Designing a nanobody against a cupin domain-containing protein

The target is a cupin domain-containing protein from Pseudomonadota: MHKFIALGVMAMCFCTSTVHAATKVTPLLVHDLKGIPGKEGAMLRVDYAPGESDPIHRHNASVFVYVLKGAITMQVKGQAPVTLHEGQTFFEGPDDVHLLGQNASKTEPAEFLAFFVKDKLVPFIFPVH

The starting nanobody, numbered sequentially along its chain, is: QVKLQESGGGLVQPGESLTLSCAVSVRTFSEYDLGWYRQAPGKQREMVASIDSDGDTEYLDSVKGRFTVSRDNTKNTVKLQMNSLKPEDTAIYYCNAWRVYRLTLFVYWGQGTQVTVSS

Folding the sequences together gives this model.
């Protein structure tokens, strides 16, 4: 899980540091897909803090998104961005570049499920240069 | 290689207590989130409790007030104190550790330890 840390530092320094919980990822289920050799299914819960966004990335996987709470904005390269509310869904294919993944709110948290179909030996996230 | 080793499972009577422990062989243990999951016969694996790298905890509703998760970053262990055990708590209990590092999610599972609460 990436954590965003906002540090207030002052000379003299009775500074308090605020540690922000950034994107929090919780694995809910990971299971072999016996009918599809070499693949696994993985259900992750993702929590966005208010105003939080992901770096540009790809998954090399099929990813199904379902929004549990709040609203998120998602964009795949070559498509328009969409804002998703509770109960709405999104799909990302293995060749897609994830341009935008963010909480749609600056003030409220958001939460969604991400279900992956991926190769067992492949990371969930790849950076894009 | 990351290894997770659970211990402390066994057979107990209803109302008794058990402490599960998991030794986690990683270099940066304090950066990991940790969890206990269980799988009863014929059921899906479910998260029972988690404790993140900041020490914040989360519990399955049916175990709140009975189970307590804790971590020791000096011994690289995560524990589950299970009080007031019920037959419904009978399951294989799995230790789990995960982190995001350089945009990669790493997830590791233990082999599990059996907890049986007699009916």
């Amino acid at each position: 899980m990436h954590k965003f840390i906002a540090l207030g530092v002052m000379a003299m320094c009775f500074c308090t540091s605020t540690v922000h919980a950034a994107t929090k990822v919780t694995p809910l289920l990971v299971h072999d897909l016996k009918g599809i050799p070499g693949k696994e299914g993985a259900m992750l819960r993702v929590d966005y803090a208010p105003g939080e966004s992901d770096p540009i990335h790809r998954h090399n996987a099929s990813v199904f998104v379902y929004v549990l709470k709040g609203a998120i904005t998602m964009q795949v390269k070559g498509q328009a961005p969409v804002t998703l509310h509770e109960g709405q869904t999104f799909f990302e294919g293995p060749d897609d570049v994830h341009l935008l993944g963010q909480n749609a709110s600056k003030t409220e948290p958001a939460e969604f499920l991400a279900f992956f179909v991926k190769d067992k030996l492949v990371p969930f996230i790849f950076p894009v240069h | 290689q990351v290894k997770l080793q659970e211990s402390g499972g066994g057979l107990v009577q209803p109302g008794e207590s058990l402490t599960l422990s998991c030794a986690v062989s990683v270099r940066t243990f304090s950066e990991y989130d940790l969890g206990w999951y269980r799988q009863a016969p014929g059921k899906q694996r479910e998260m029972v409790a988690s404790i993140d790298s900041d020490g914040d905890t989360e519990y399955l509703d049916s175990v709140k007030g009975r189970f307590t998760v804790s971590r020791d970053n000096t011994k690289n262990t995560v524990k589950l104190q299970m009080n007031s055990l019920k037959p419904e708590d009978t399951a294989i209990y799995y230790c789990n550790a995960w982190r995001v590092y350089r945009l990669t999610l790493f997830v590791y599972w233990g082999q599990g330890t059996q907890v049986t609460v007699s009916s």

Every structure here is a computer model, and every effect on binding is predicted from those models rather than measured.

What happens when L103H puts histidine in place of a leucine in the binder's CDR3 loop? The variant ranks lower, so the starting design remains the running best. A greasy side chain has become a more polar ring, but neither design can be placed reliably on the target, so contacts cannot explain the result.

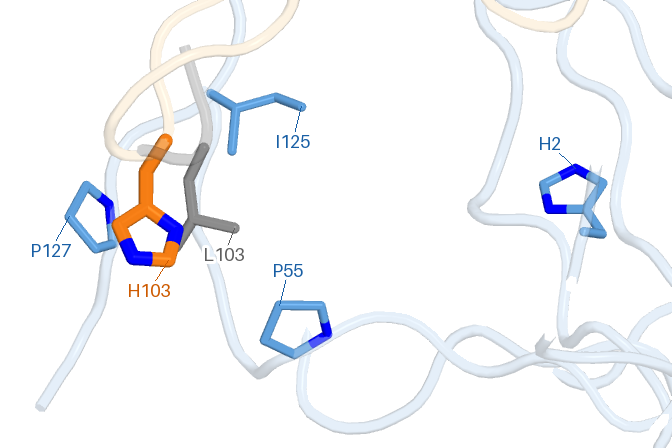
L103H is shown with target residues P55, I125 and P127, with the old side chain gray, the new one orange and the target's residues blue. Only one of the repeated predictions is pictured each time, with dashes for its possible hydrogen bonds; the text counts only contacts that most of the models share.

How about S53K in CDR2, together with W98Q, L103G and L105F in CDR3? The set is predicted to be deleterious and is dropped. It adds a positive charge, removes two large hydrophobic side chains and enlarges another. With no dependable model of either complex, we cannot say which change matters.

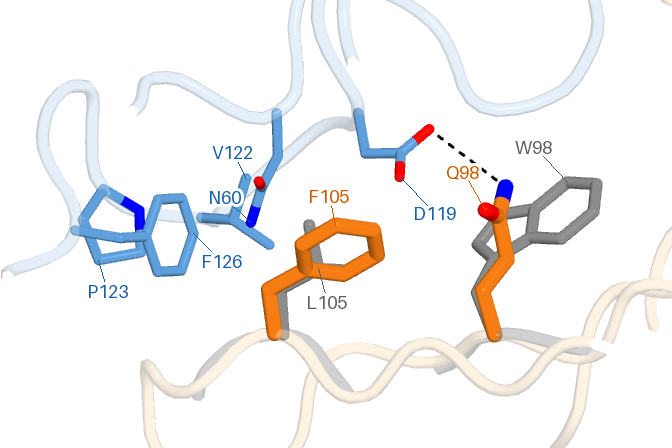
L105F and W98Q appear with target residues V122, P123 and F126, the old binder laid onto the new pose.

What does T104S, which takes a methyl group from CDR3, do? It underperforms the starting design in silico and is set aside. Serine keeps the hydroxyl but loses threonine's branching, which generally favors an extended backbone. That is only a possible reason, since the binder's placement is still uncertain.

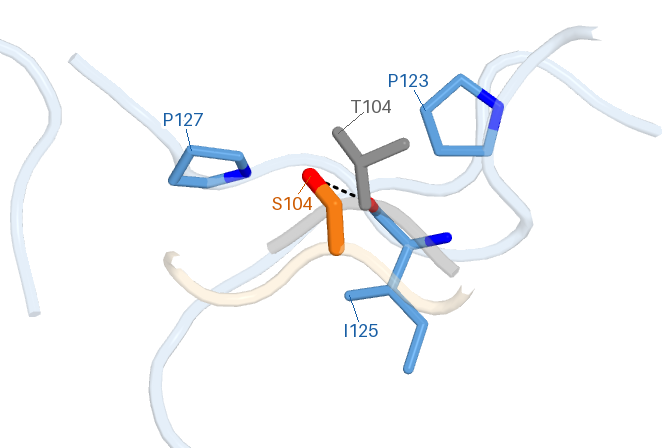
T104S is drawn with target residues P123, I125 and P127.

And if V107I adds a carbon farther along CDR3? This is predicted to be beneficial, and the variant becomes the running best. The binder now takes a well-defined position, with I107 resting against the target's P27 and F124. Both offer nonpolar rings, and isoleucine's extra reach plausibly fills the space beside them better than valine does.

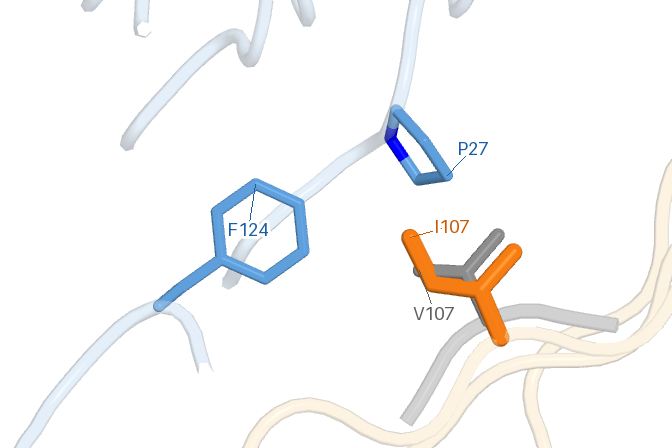
V107I is shown with target residues P27 and F124.

With I107 carried forward, what comes of E58K in CDR2 plus N96L, L103K and T104I in CDR3? The variant ranks far lower and is discarded. In the running best, the binder's E58 forms a salt bridge with the target's R45, and its L103 lies against the target's P55 and P127, while N96 and T104 make only glancing contact. The variant has no reliable placement. A lysine facing arginine could be repelled, and another would suit the prolines poorly, though this round separates neither effect.

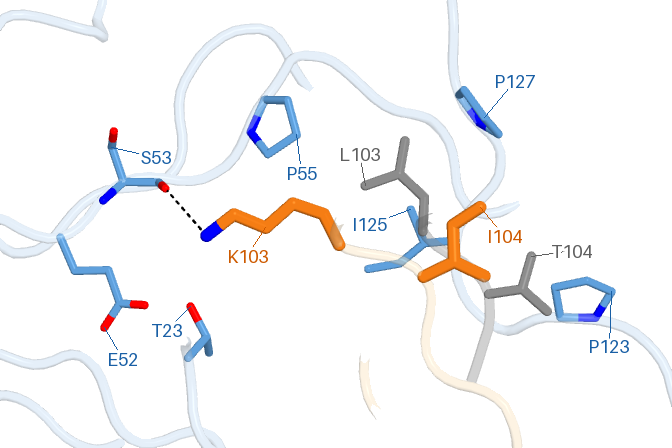
L103K and T104I appear with target residues including P55, P123, I125 and P127.

Suppose instead we combine D52N and E58D in CDR2 with L103V and I107E in CDR3? The combination is predicted to be strongly harmful, and the running best stands. Beforehand, the binder's D52 and E58 pair with the target's K24 and R45; afterward, the model settles on no clear arrangement. Asparagine removes a charge, aspartate and valine shorten their side chains' reach, and glutamate brings a charge to the target's nonpolar P27 and F124. Any of these could contribute.

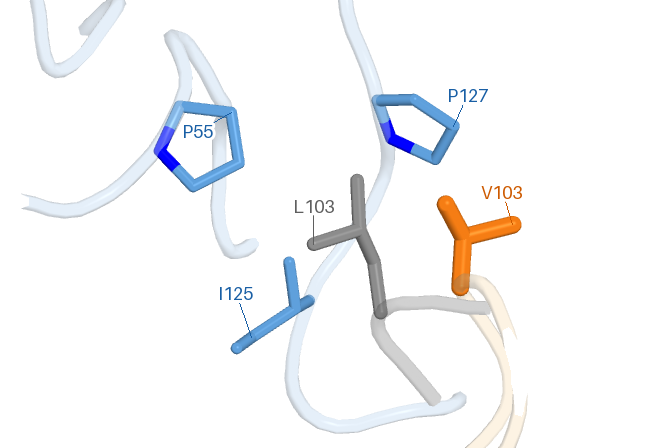
L103V is drawn with target residues P55, I125 and P127, the variant laid onto the earlier design's pose.

How does the CDR2 substitution E58Y fare alone? It ranks far below the running best and is not kept. Tyrosine can form hydrogen bonds, but it cannot replace the salt bridge to the target's R45, and the binder's position becomes uncertain. Because nothing else changes, this is good reason to infer that the charge pair helps anchor the modelled complex.

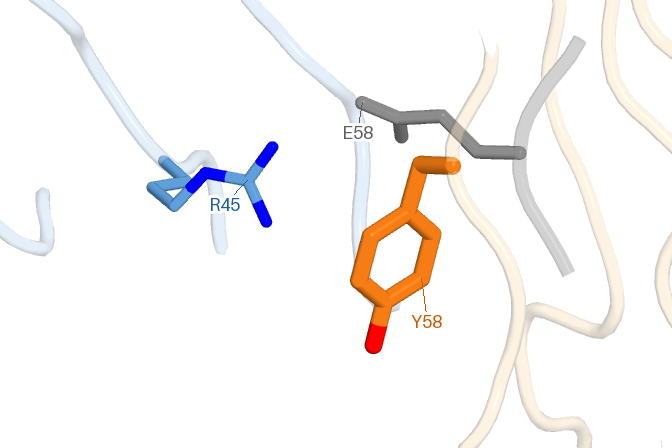
E58Y is shown with the target's R45.

What if N96D introduces a negative charge at the base of CDR3? The substitution is predicted to be neutral, and the running best keeps asparagine. Either side chain only grazes the target's P27, so there is apparently little interaction here to gain or lose.

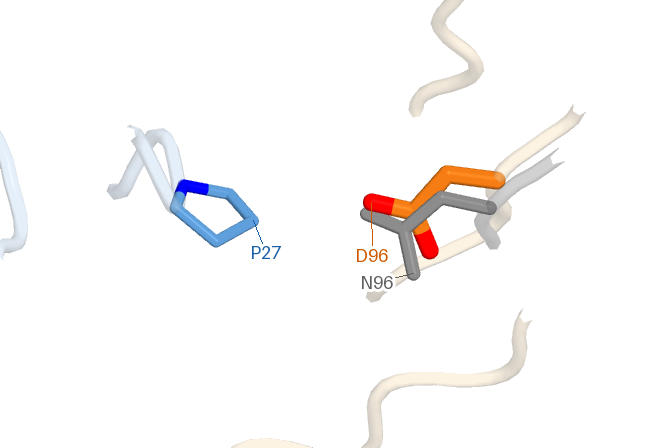
N96D is shown with the target's P27.

Where does D33V in CDR1 lead when joined by N96E, L103G and I107F in CDR3? This variant underperforms by a wide margin in silico and is dropped. The binder's D33 and N96 hardly meet the target, whereas L103 and I107 sit against its nonpolar rings. Glycine removes a packing side chain and phenylalanine may be too bulky for isoleucine's place, but there is no trustworthy new arrangement in which to check either idea.

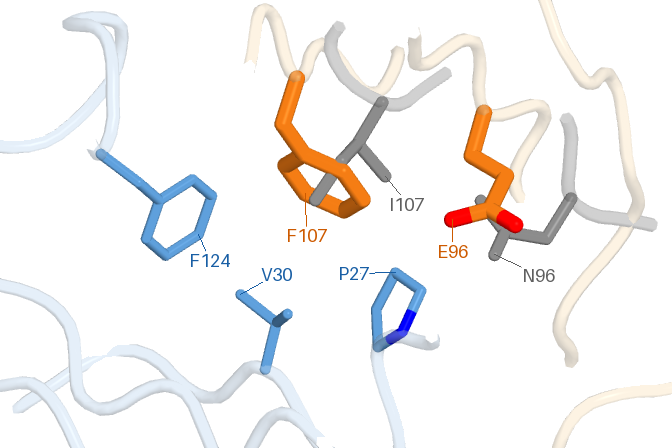
I107F and N96E appear with target residues P27, V30 and F124.

How does the design respond to V100L in CDR3? It ranks about level, so valine stays. The binder's V100 sits against the target's V25, while leucine brushes the target's T23, V25 and I125. Exchanging a close contact for looser, more scattered ones seems to be an even trade.

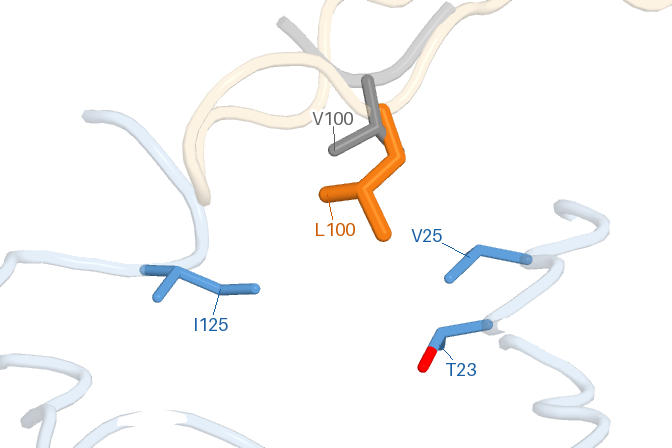
V100L is drawn with target residues T23, V25 and I125.

What should we expect from D52Y and D56S in CDR2, with L105G and F106M in CDR3? Together they rank far higher, and all four enter the running best. The binder shifts on the target. Its Y52 gives up the salt bridge to the target's K24 but still lies against that lysine and hydrogen-bonds to the target's T26. The binder's D54 takes over the salt bridge, and S56 hydrogen-bonds to the same lysine, where D56 had no lasting contact.

In CDR3, L105 had leaned on the target's V25, L44 and F124; G105 instead makes a backbone hydrogen bond with F124. M106 settles against the target's L121, V122 and P123, whereas F106 had no consistent partner. The binder's W98 and V100 gain packing on the target's V25 and F124 respectively, while its M47 leaves the target's T26. Both loops appear to fit better, but no single substitution can take the credit.

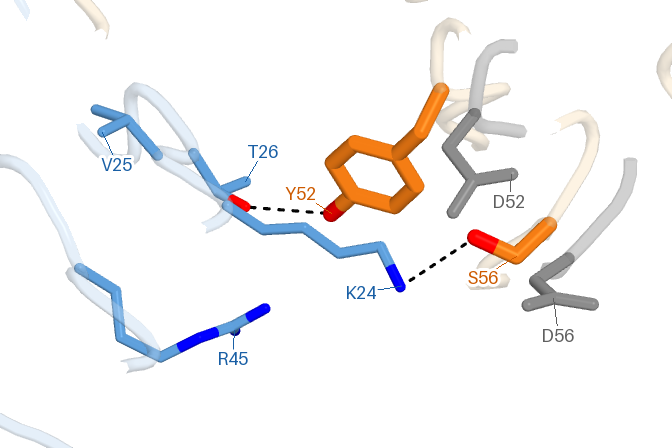
D52Y and D56S appear with target residues K24, V25, T26 and R45.

From here, what follows if Y52D restores the CDR2 aspartate while W98L, V100K and Y101Q alter CDR3? The round is predicted to be severely deleterious, and nothing is kept. In the running best, W98 hydrogen-bonds to the backbone of the target's V25, and W98, V100 and Y101 together cover the target's T23, V25, P27 and F124. The variant cannot be positioned with confidence. Losing three aromatic rings and putting lysine against a hydrophobic patch are plausible causes.

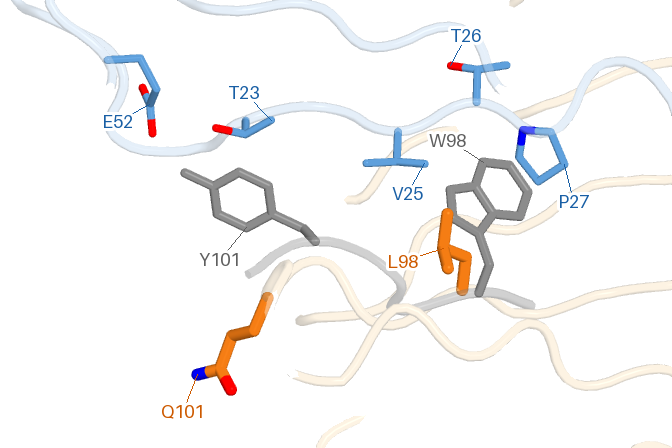
Y101Q and W98L are shown with target residues including T23, V25 and P27.

And Y52D in different company, with Y101K, R102G and G105L in CDR3? This ranks far lower too, leaving the running best unchanged. The binder shifts, and its D52 regains the salt bridge to the target's K24 as its D54 loses it. K101 and G102 make no sustained contact, and V100 leaves the target's F124, although W109 gains the target's V30. L105 packs against the target's V25, F124 and I125 and keeps the backbone bond to F124, so that bond does not require glycine. The lost tyrosine contacts may outweigh these gains.

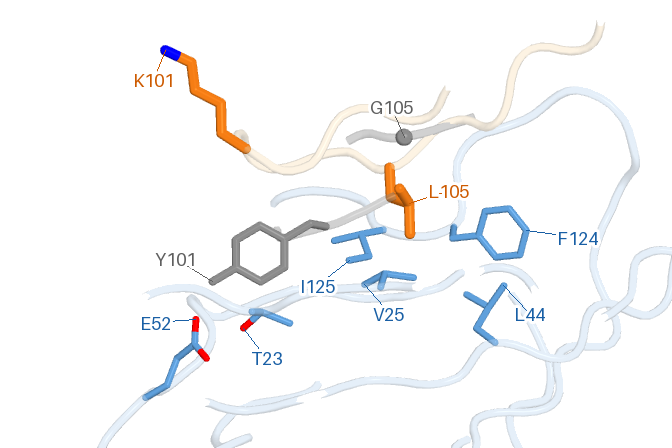
G105L and Y101K appear with target residues including T23, V25, F124 and I125.

What does methionine do in CDR3, as V100M? It is predicted to be helpful and joins the running best. M100 keeps valine's contacts with the target's V25 and F124 and also reaches I125. Nearby, the binder's T104 now packs against the target's P123, and G105 gains a backbone hydrogen bond with the target's I125. A long, flexible, nonpolar side chain seems to fill this patch well. Leucine brought no gain, but it has a different shape and was tried before the binder shifted.

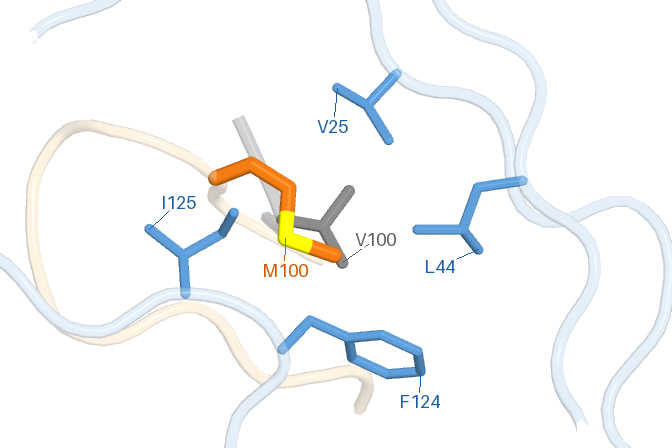
V100M is drawn with target residues V25, L44, F124 and I125.

How do D54G, S56L and E58Q in CDR2 work out alongside T104A in CDR3? They are predicted to be very harmful and are discarded. The binder loses the acids that pair with the target's K24 and R45, the serine that now only skims K24, and the threonine that meets the target's P123. No convincing placement remains. The missing charges are a likely cause, consistent with E58Y, though they are not isolated here.

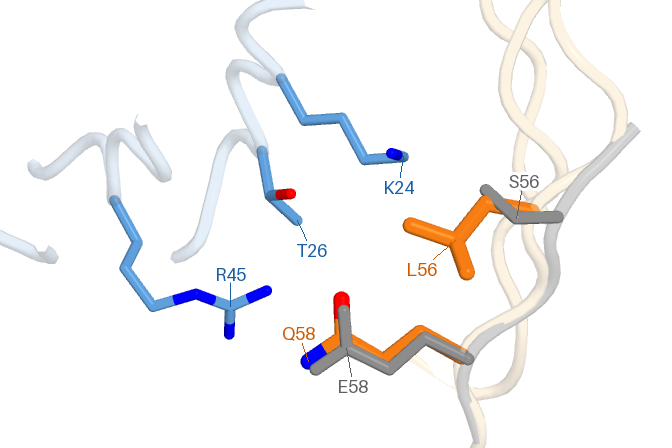
E58Q and S56L appear with target residues K24, T26 and R45, the variant laid onto the earlier design's pose.

What about E31L in CDR1, with N96S, M100F and L103H in CDR3? The variant outperforms the running best in silico and replaces it. F100 holds the target's V25, F124 and I125 and adds L44. Binder positions 31 and 96 have no stable contact before or after, and position 103 still just brushes the target's I125. Elsewhere, R102 gains a salt bridge with the target's E52, and T104 a backbone bond with its I125. Y101 trades the target's D54 and P55 for A22, and W98 loses its packing on the target's V25. The broader ring at position 100 is an appealing explanation, but four substitutions arrive together. Notice that L103H ranked lower alone in the starting design, so being carried forward does not show that it helps.

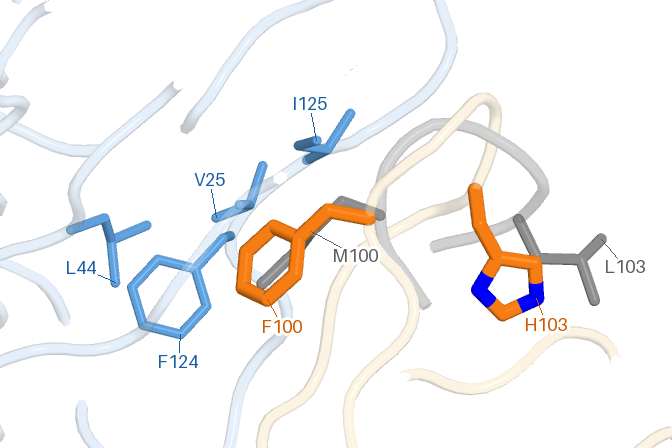
M100F and L103H are shown with target residues V25, L44, F124 and I125.

That design is the best overall, ranking far above the start with a confidently modelled interface: QVKLQESGGGLVQPGESLTLSCAVSVRTFSLYDLGWYRQAPGKQREMVASIYSDGSTEYLDSVKGRFTVSRDNTKNTVKLQMNSLKPEDTAIYYCSAWRFYRHTGMIYWGQGTQVTVSS

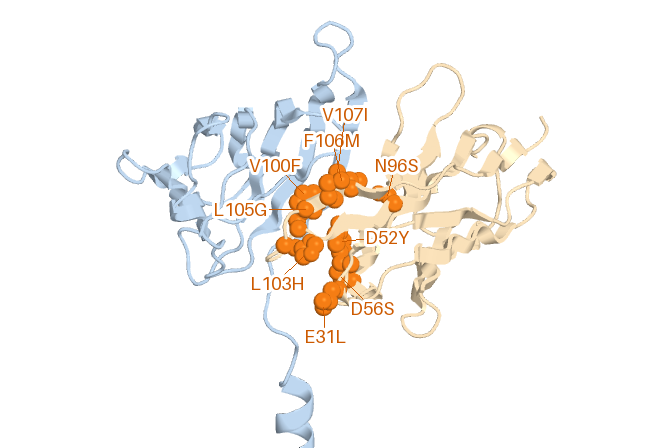
The whole final complex shows the target in pale blue and the binder in pale orange, with side chains that differ from the start as orange spheres.

So what does this target want from a binder? The predictions favor hydrophobic cover from CDR3: a large nonpolar residue such as F100 over the target's V25, L44, F124 and I125, M106 along its L121 to P123, and I107 against its P27 and F124. The binder's aromatic W98 and Y101 extend that cover, while T104 and G105 pair with the target's backbone. From the framework, Y37 and Q44 meet the target's P27 and L29, though neither was varied.

Around this core, the predictions favor complementary polar groups. The binder's D54 and E58 supply acids for the target's K24 and R45, its Y52 and S56 add hydrogen bonds, and its R102 answers the target's E52. The models argue against replacing E58 and, on the weaker evidence of combined substitutions, against putting charges at binder positions 100 and 107 or stripping the aromatic rings from positions 52, 98 and 101.